# Mutating a minibinder against a Bursaphelenchus glutaredoxin domain-containing protein

The target is a glutaredoxin domain-containing protein from Bursaphelenchus.

Target sequence: MGNVVNKDVDTPAVLKDVNDYPVVMYTRPSCGYCKLAKEILLEENVLYREKDLNLHKTMHPEDGMKYINGLIYHTRVTTVPQIFICGEFIGGFTELKKLREEGKLWSTIAKCKDQYDRKPVVDVP

Starting binder: DEALERLFDRLGLSPEERRRTRRILRELERENPVLRDLRSASGERYLTFAQQVADAVRKNRGDERAARRRMRRLLRRNRAFFRRLAQ

This is the structural model for those sequences.
Amino acid sequence: MGNVVNKDVDTPAVLKDVNDYPVVMYTRPSCGYCKLAKEILLEENVLYREKDLNLHKTMHPEDGMKYINGLIYHTRVTTVPQIFICGEFIGGFTELKKLREEGKLWSTIAKCKDQYDRKPVVDVP
Amino acid sequence: DEALERLFDRLGLSPEERRRTRRILRELERENPVLRDLRSASGERYLTFAQQVADAVRKNRGDERAARRRMRRLLRRNRAFFRRLAQ
């Protein structure tokens, strides 16, 4: 019975959270690239949710590492910021900056506007 | 309420920053019924917005009107998302 092994990773909770808001950014304290990413988002008037990974672990001592492991399992990235637009991982500061420079930031965010106009029927396992 | 004050504690806002943030939130809610709907539907999502208001206040130190103006622009640009989030 392998019923214990999958309890150390909670990717479903991450997927729920990143689909619950048009833009979600994972951060840690004292992160310079996180500050730069927030400046781009503020300048562009982007609505986003920040999730500080240290605060999350502190507030969820029993499940916080499962969540963080779930994030890393999904993105294969251990650094911050980790930025999601419309539920899809786009990368960190470099990738956000590139989207802005190419004039594609708002068109990328707008992709989930139609999903907001309809209720999703899909259950997340 | 108590959840908003806990957010301010976590962000380390000064008493003046708290007063400015509360004032802006009250004005924005008066002007934008969707924010009242958001608060009723999800306190967590409302507090996420409140954090962006607090960040704008902090960034625009001493210029509350600039912070308010930025948040009005953000609300306008994200109106469809606010409507969905408030469901």
């Amino acid at each position: 019975m392998g019923n214990v092994v999958n309890k150390d990773v909670d990717t479903p909770a991450v997927l729920k959270d990143v689909n619950d808001y048009p833009v979600v950014m994972y951060t840690r304290p004292s992160c310079g690239y996180c500050k730069l990413a927030k400046e781009i988002l503020l300048e562009e008037n982007v609505l986003y949710r920040e999730k500080d990974l240290n605060l999350h672990k502190t507030m969820h001592p029993e499940d916080g590492m499962k969540y963080i492991n779930g994030l890393i399992y999904h993105t294969r990235v251990t650094t911050v910021p980790q930025i999601f637009i419309c539920g899809e991982f786009i990368g960190g500061f470099t990738e956000l900056k590139k989207l802005r420079e190419e004039g594609k930031l708002w068109s990328t965010i707008a992709k989930c506007k139609d999903q907001y106009d309809r209720k999703p029927v899909v259950d997340v396992p | 309420d108590e959840a908003l004050e806990r957010l301010f504690d976590r962000l380390g806002l000064s008493p003046e920053e708290r007063r400015r943030t509360r004032r802006i939130l009250r004005e924005l809610e008066r002007e934008n019924p969707v924010l009242r709907d958001l608060r009723s539907a999800s306190g967590e999502r409302y507090l996420t917005f409140a954090q962006q208001v607090a960040d704008a206040v902090r960034k625009n130190r001493g210029d509350e009107r600039a912070a308010r103006r930025r948040m009005r622009r953000l609300l306008r640009r994200n109106r469809a998302f606010f409507r969905r989030l408030a469901q």

Every structure and outcome here is a model's prediction, not an experimental measurement.

## Asp55→Ala

The binder's Asp55 only grazes target Tyr48. What Asp55→Ala produces is essentially unaltered predicted binding, so the starting design remains the baseline. Alanine makes no lasting contact, and there was probably little to lose.

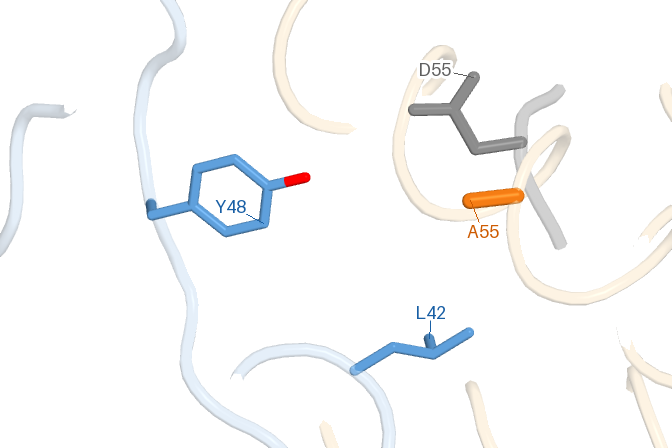
Asp55→Ala near target Leu42 and Tyr48, with the old side chain gray, the new one orange and target residues blue. Each close-up shows one of several predicted models, with close polar atoms joined by dashes; the text goes by what most predictions agree on, which may be fewer bonds.

## Phe82→Leu

The binder's Phe82 rests against target Leu47. Swapped into the baseline, Phe82→Leu boosts predicted binding and is kept. Leucine retains that contact, though binder Lys59 loses its salt bridge to target Glu39. The smaller hydrophobic side chain may simply fit better.

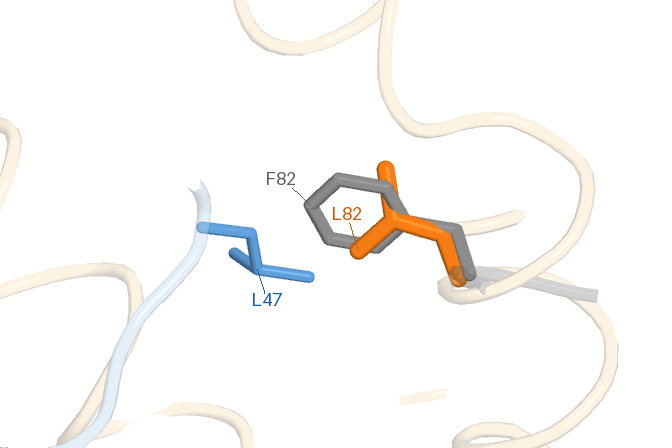
Phe82→Leu beside target Leu47.

## Arg10→Ala and Gln52→Ile

Binder Arg10 touches target Leu55, while Gln52 lies against target Tyr48 and hydrogen-bonds to the Val46 and Tyr48 backbone. Under these substitutions, modelled binding is better, and both carry forward.

Ala10 has no stable contact here, but Ile52 nestles against target Leu47 and Tyr48. Binder Asp55 now forms a salt bridge with target Lys38 and a hydrogen bond with Tyr48. Hydrophobic packing plausibly helps, though neither substitution is tested alone.

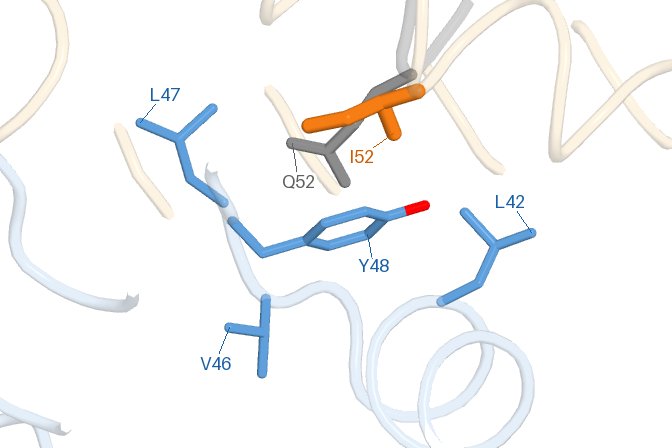
Gln52→Ile among target Leu42, Val46, Leu47 and Tyr48.

## Glu44→Phe, Asp55→Arg, Lys59→Arg and Leu74→Thr

Binder Glu44, Asp55 and Lys59 form salt bridges with target Arg49, Lys38 and Glu43 respectively, and Leu74 covers target Asn45 and Val46. In summary, this mutant is a large predicted setback and is dropped. The model cannot place it reliably. Putting arginine near the target's positive Lys38 is one possible cause.

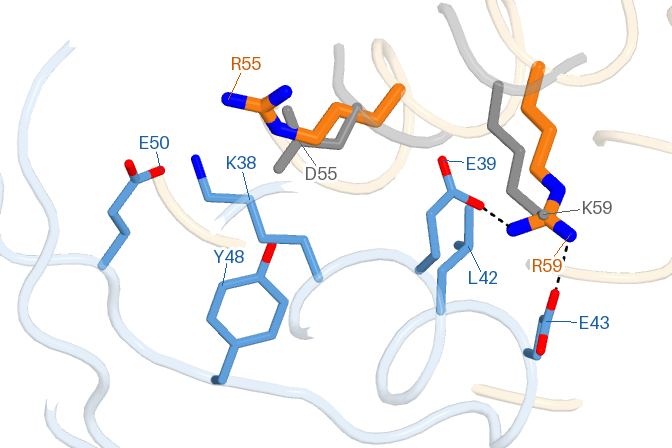
Asp55→Arg and Lys59→Arg with target Lys38, Glu39, Glu43 and Tyr48.

## Ser14→Thr, Glu44→Tyr, Thr48→Ser and Asn78→His

Binder Ser14 has no regular partner, Glu44 pairs with target Arg49, and Thr48 touches target Tyr21 and Arg49. Asn78 meets target Leu47 and hydrogen-bonds to the Asn45 backbone. The mutant is predicted to bind far worse and is discarded. With no dependable binding arrangement, contacts cannot tell us why.

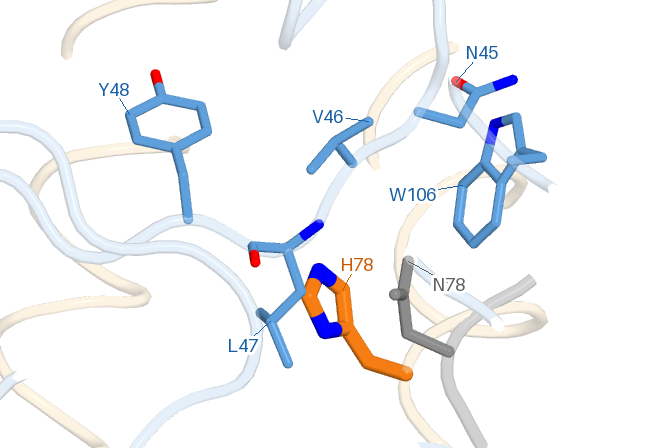
Asn78→His, overlaid on the baseline pose, near target Asn45, Leu47 and Trp106.

## Lys59→Asn and Arg77→Tyr

Binder Lys59 touches target Leu42 and pairs with Glu43, while Arg77 leans on target Trp106. What this pair produces is much weaker computed binding, so the baseline stands.

Asn59 disengages, Tyr77 meets target Asn45, Lys119 and Pro120, and the binder shifts. New salt bridges elsewhere apparently fail to compensate.

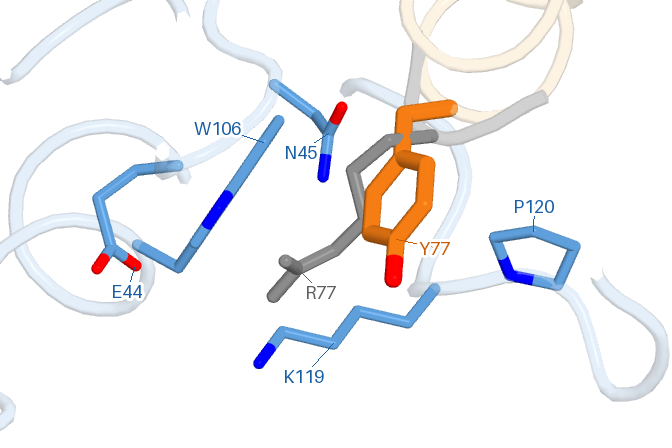
Arg77→Tyr with target Asn45, Trp106, Lys119 and Pro120.

## Arg45→His, Thr48→Asn, Lys59→Val and Arg70→Glu

Binder Arg45 brushes target Asp20, Thr48 touches target Tyr21 and Arg49, and Lys59 pairs with target Glu43. Lys59 and Arg70 both contact target Leu42, the arginine also hydrogen-bonding to its backbone. Swapped in together, the four substitutions boost predicted binding and become the baseline.

His45 lies against target Tyr21 and hydrogen-bonds to it, while Asn48 bonds to the backbone of target Tyr48 and Glu50. Val59 touches target Glu39 and, like Glu70, Leu42. Asparagine's amide can both donate and accept hydrogen bonds, which may suit exposed backbone, but credit belongs to the group.

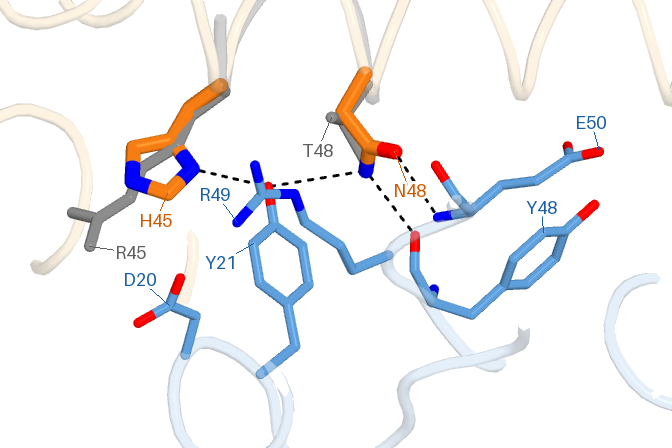
Thr48→Asn and Arg45→His with target Asp20, Tyr21, Tyr48, Arg49 and Glu50.

## His45→Ser and Asn48→Thr

Binder His45 and Asn48 supply those hydrogen bonds to target Tyr21 and the target backbone. Under this pair of substitutions, predicted binding is worse, and neither is kept.

Ser45 loses touch, and Thr48 retains only packing against target Arg49. This suggests that at least one of the replaced residues contributes useful hydrogen bonding.

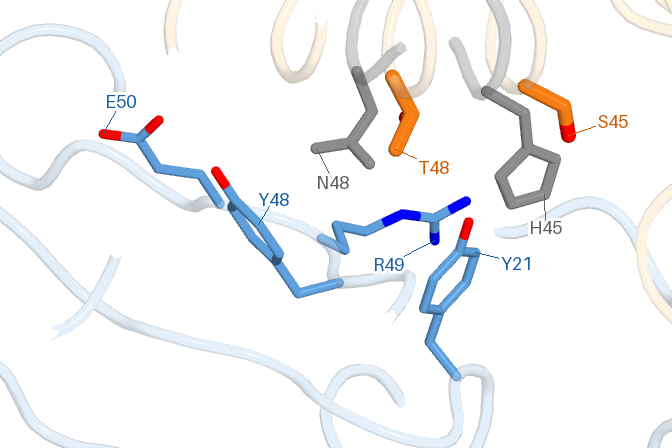
Asn48→Thr and His45→Ser with target Tyr21, Tyr48, Arg49 and Glu50.

## Val59→Arg and Glu70→Gln

Binder Val59 and Glu70 both sit against target Leu42, and the valine also reaches target Glu39. The computed verdict is a setback, leaving the baseline unchanged.

Arg59 gains a salt bridge to target Glu43, while Gln70 only skims the surface. An added charge pair may be worth less here than packing around Leu42.

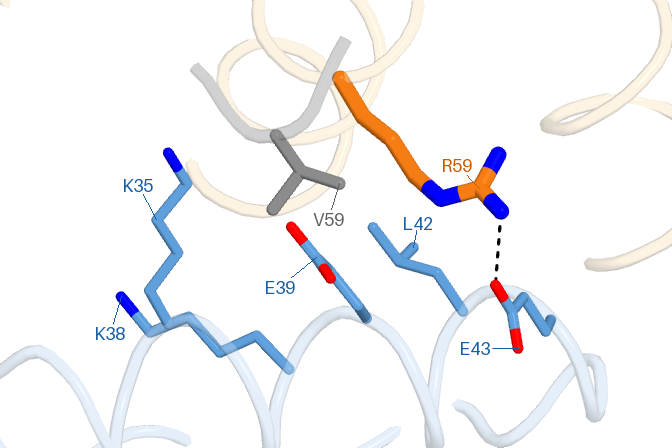
Val59→Arg near target Glu39, Leu42 and Glu43.

## Ile52→Met and Ala56→Lys

Binder Ile52 rests on target Tyr48, and Ala56 just reaches target Leu42. This mutant binds far worse in the model and is set aside.

Met52 contacts target Leu47 and Tyr48, and Lys56 hydrogen-bonds to target Asn45 and the Leu42 backbone. However, binder Asp55 loses its bond to target Tyr48. The longer side chains may crowd their neighbours.

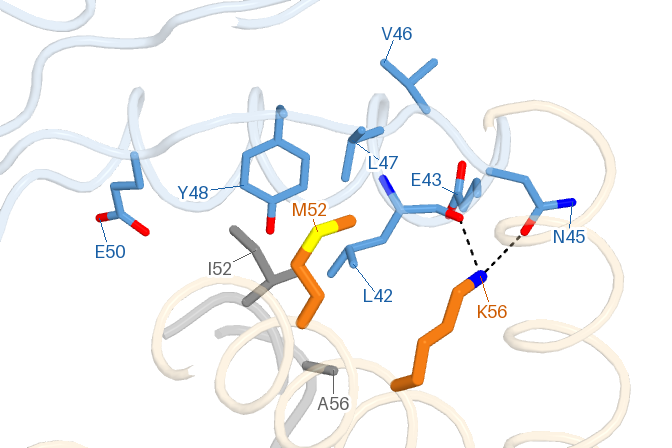
Ile52→Met and Ala56→Lys with target Leu42, Asn45, Leu47 and Tyr48.

## Asp55→Ser and Asn78→Thr

Binder Asp55 engages target Lys38 and Tyr48, while Asn78 bonds to the target's Asn45 backbone. What these substitutions produce is much weaker predicted binding, and both are dropped.

Ser55 manages only a hydrogen bond to target Lys38, and Thr78 only packing against target Leu47. The lost polar interactions are a likely cause.

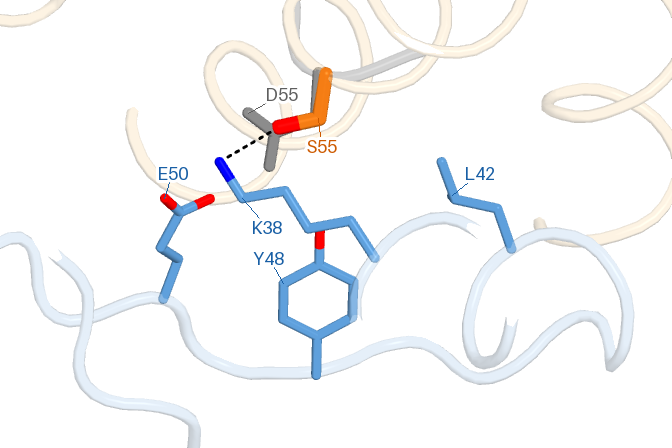
Asp55→Ser near target Lys38, Leu42, Tyr48 and Glu50.

## Ala56→Asp and Glu70→Ile

Binder Ala56 grazes target Leu42, which Glu70 contacts more fully. Swapped into the baseline, the pair impairs modelled binding and is not retained.

Asp56 still only grazes Leu42, while Ile70 and binder Val59 lose contact with it. Lost packing, or a charge beside this hydrophobic residue, could be responsible.

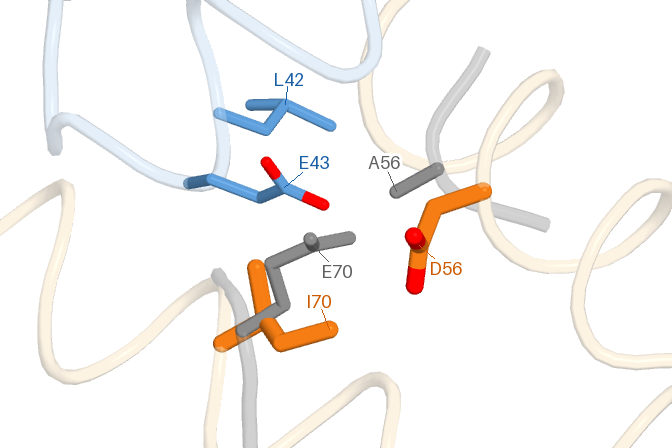
Glu70→Ile and Ala56→Asp with target Leu42 and Glu43.

## Gln87→Met

The binder's terminal Gln87 has no consistent target contact. Under Gln87→Met, predicted binding is essentially unaffected, and glutamine stays. Methionine finds no partner either, which probably explains the indifference.

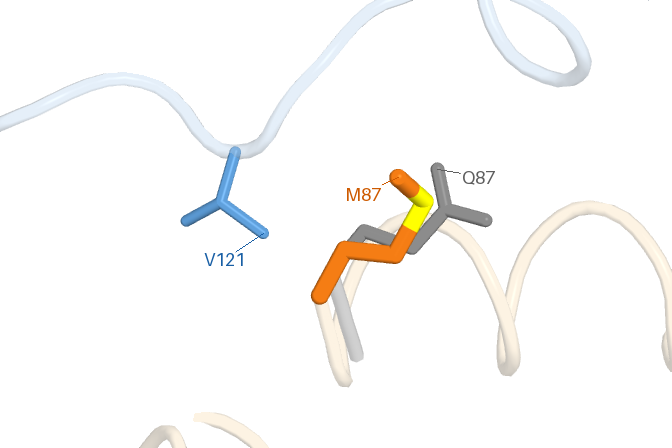
Gln87→Met with target Val121.

## Asn78→Phe

Binder Asn78 touches target Leu47 and bonds to the Asn45 backbone. The prediction for Asn78→Phe is a neutral change, so it is not adopted.

Phenylalanine gives up the hydrogen bond but contacts target Val46, Leu47, Trp106 and Lys113. Broader packing seems to offset the loss.

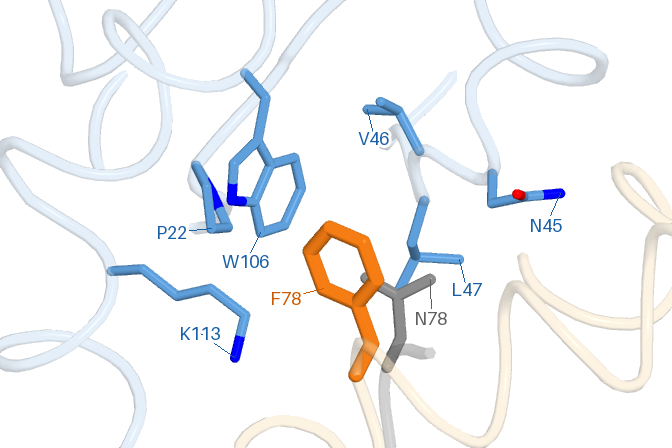
Asn78→Phe among target Asn45, Val46, Leu47, Trp106 and Lys113.

## Phe49→Gly, Glu70→Tyr, Arg73→Tyr and Leu82→Thr

Binder Phe49 and Arg73 lightly touch target Leu47 and Asn45 respectively, while Glu70 meets target Leu42 and Leu82 meets target Leu47. The mutant is expected to bind far worse and is discarded.

No reliable pose emerges. Glycine may destabilize its helix, and threonine may cover Leu47 poorly, but neither effect is isolated.

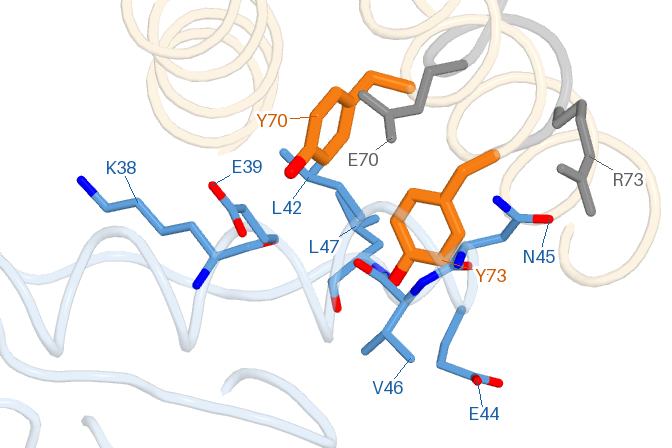
Glu70→Tyr and Arg73→Tyr, overlaid on the baseline pose, near target Leu42 and Asn45.

## Arg58→Tyr

Binder Arg58 scarcely reaches target Lys35. What Arg58→Tyr produces is about the same computed binding, so arginine remains. Tyrosine settles against Lys35, but that contact apparently adds little.

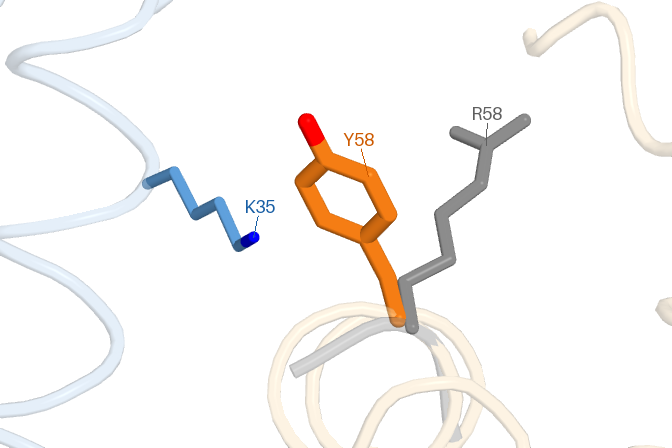
Arg58→Tyr beside target Lys35.

## Leu11→Tyr, Asp55→Gln, Leu74→Tyr and Leu85→Ile

Binder Leu11 brushes target Asp52, Asp55 engages target Lys38 and Tyr48, Leu74 covers target Asn45 through Leu47, and Leu85 meets target Tyr21. Swapped in together, these substitutions sharply impair predicted binding and are dropped.

Tyr11 hydrogen-bonds to target Glu50, and Tyr74 to the target's Val46 and Leu47 backbone. Yet Gln55 lacks the old salt bridge and hydrogen bond, and Ile85 hardly reaches Tyr21. Those losses may outweigh the gains.

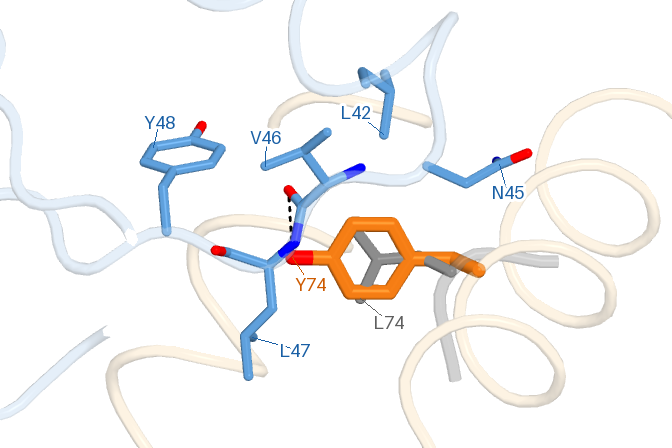
Leu74→Tyr among target Leu42, Asn45, Val46 and Leu47.

## Glu44→Ala and Arg73→His

Binder Glu44 forms a salt bridge with target Arg49, and Arg73 skims target Asn45. The mutant is predicted to bind about as well, and the baseline stays. His73 remains marginal and Ala44 loses the bridge, suggesting that this charge pair is dispensable.

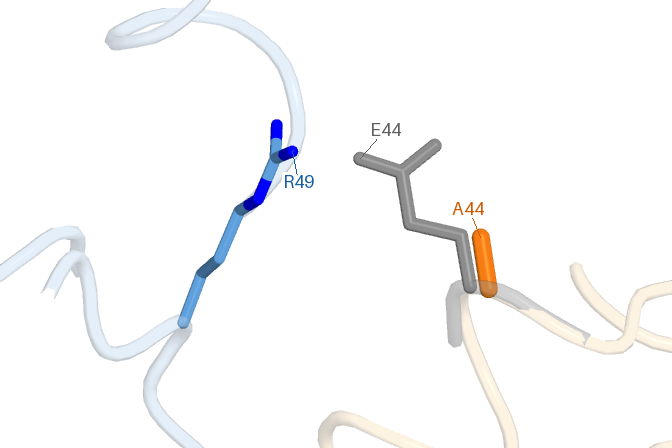
Glu44→Ala beside target Arg49.

## What this target wants from a binder

The best design carries Arg10→Ala, Arg45→His, Thr48→Asn, Gln52→Ile, Lys59→Val, Arg70→Glu and Phe82→Leu. It is predicted to bind far better than the start, with a confidently modelled interface.

Final binder: DEALERLFDALGLSPEERRRTRRILRELERENPVLRDLRSASGEHYLNFAQIVADAVRVNRGDERAARREMRRLLRRNRAFLRRLAQ

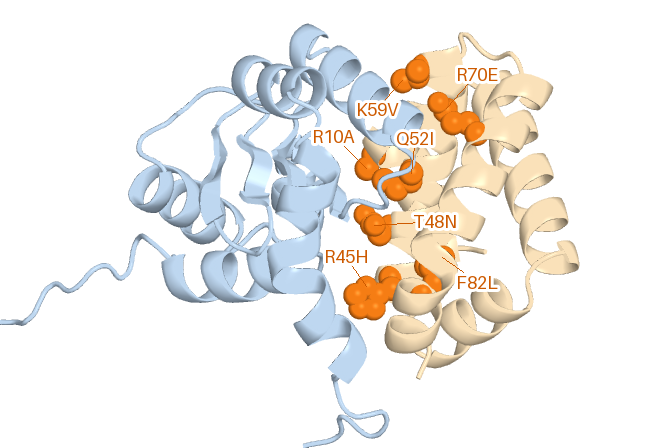
The final complex, with the target pale blue, the binder pale orange and substituted side chains as orange spheres.

The predictions favor hydrophobic coverage of target Leu42, Leu47, Tyr48 and Tyr21, supplied by binder Ile52, Val59, Leu74, Phe81, Leu82 and Leu85. Around that patch, they favor well-placed polar groups: His45 against target Tyr21, Asn48 against the target backbone and, once Ala10 and Ile52 are present, Asp55 against target Lys38 and Tyr48. Binder position 78 accepts asparagine or phenylalanine, while 58 and 87 tolerate the substitutions tried.

The predictions disfavor mutants that put larger, charged residues at binder position 56, loosen packing around target Leu42 or remove an engaged Asp55. Most of these preferences are inferred from grouped substitutions, and several such mutants gain hydrogen bonds or salt bridges yet fare worse, so weigh each new contact against whatever it displaces.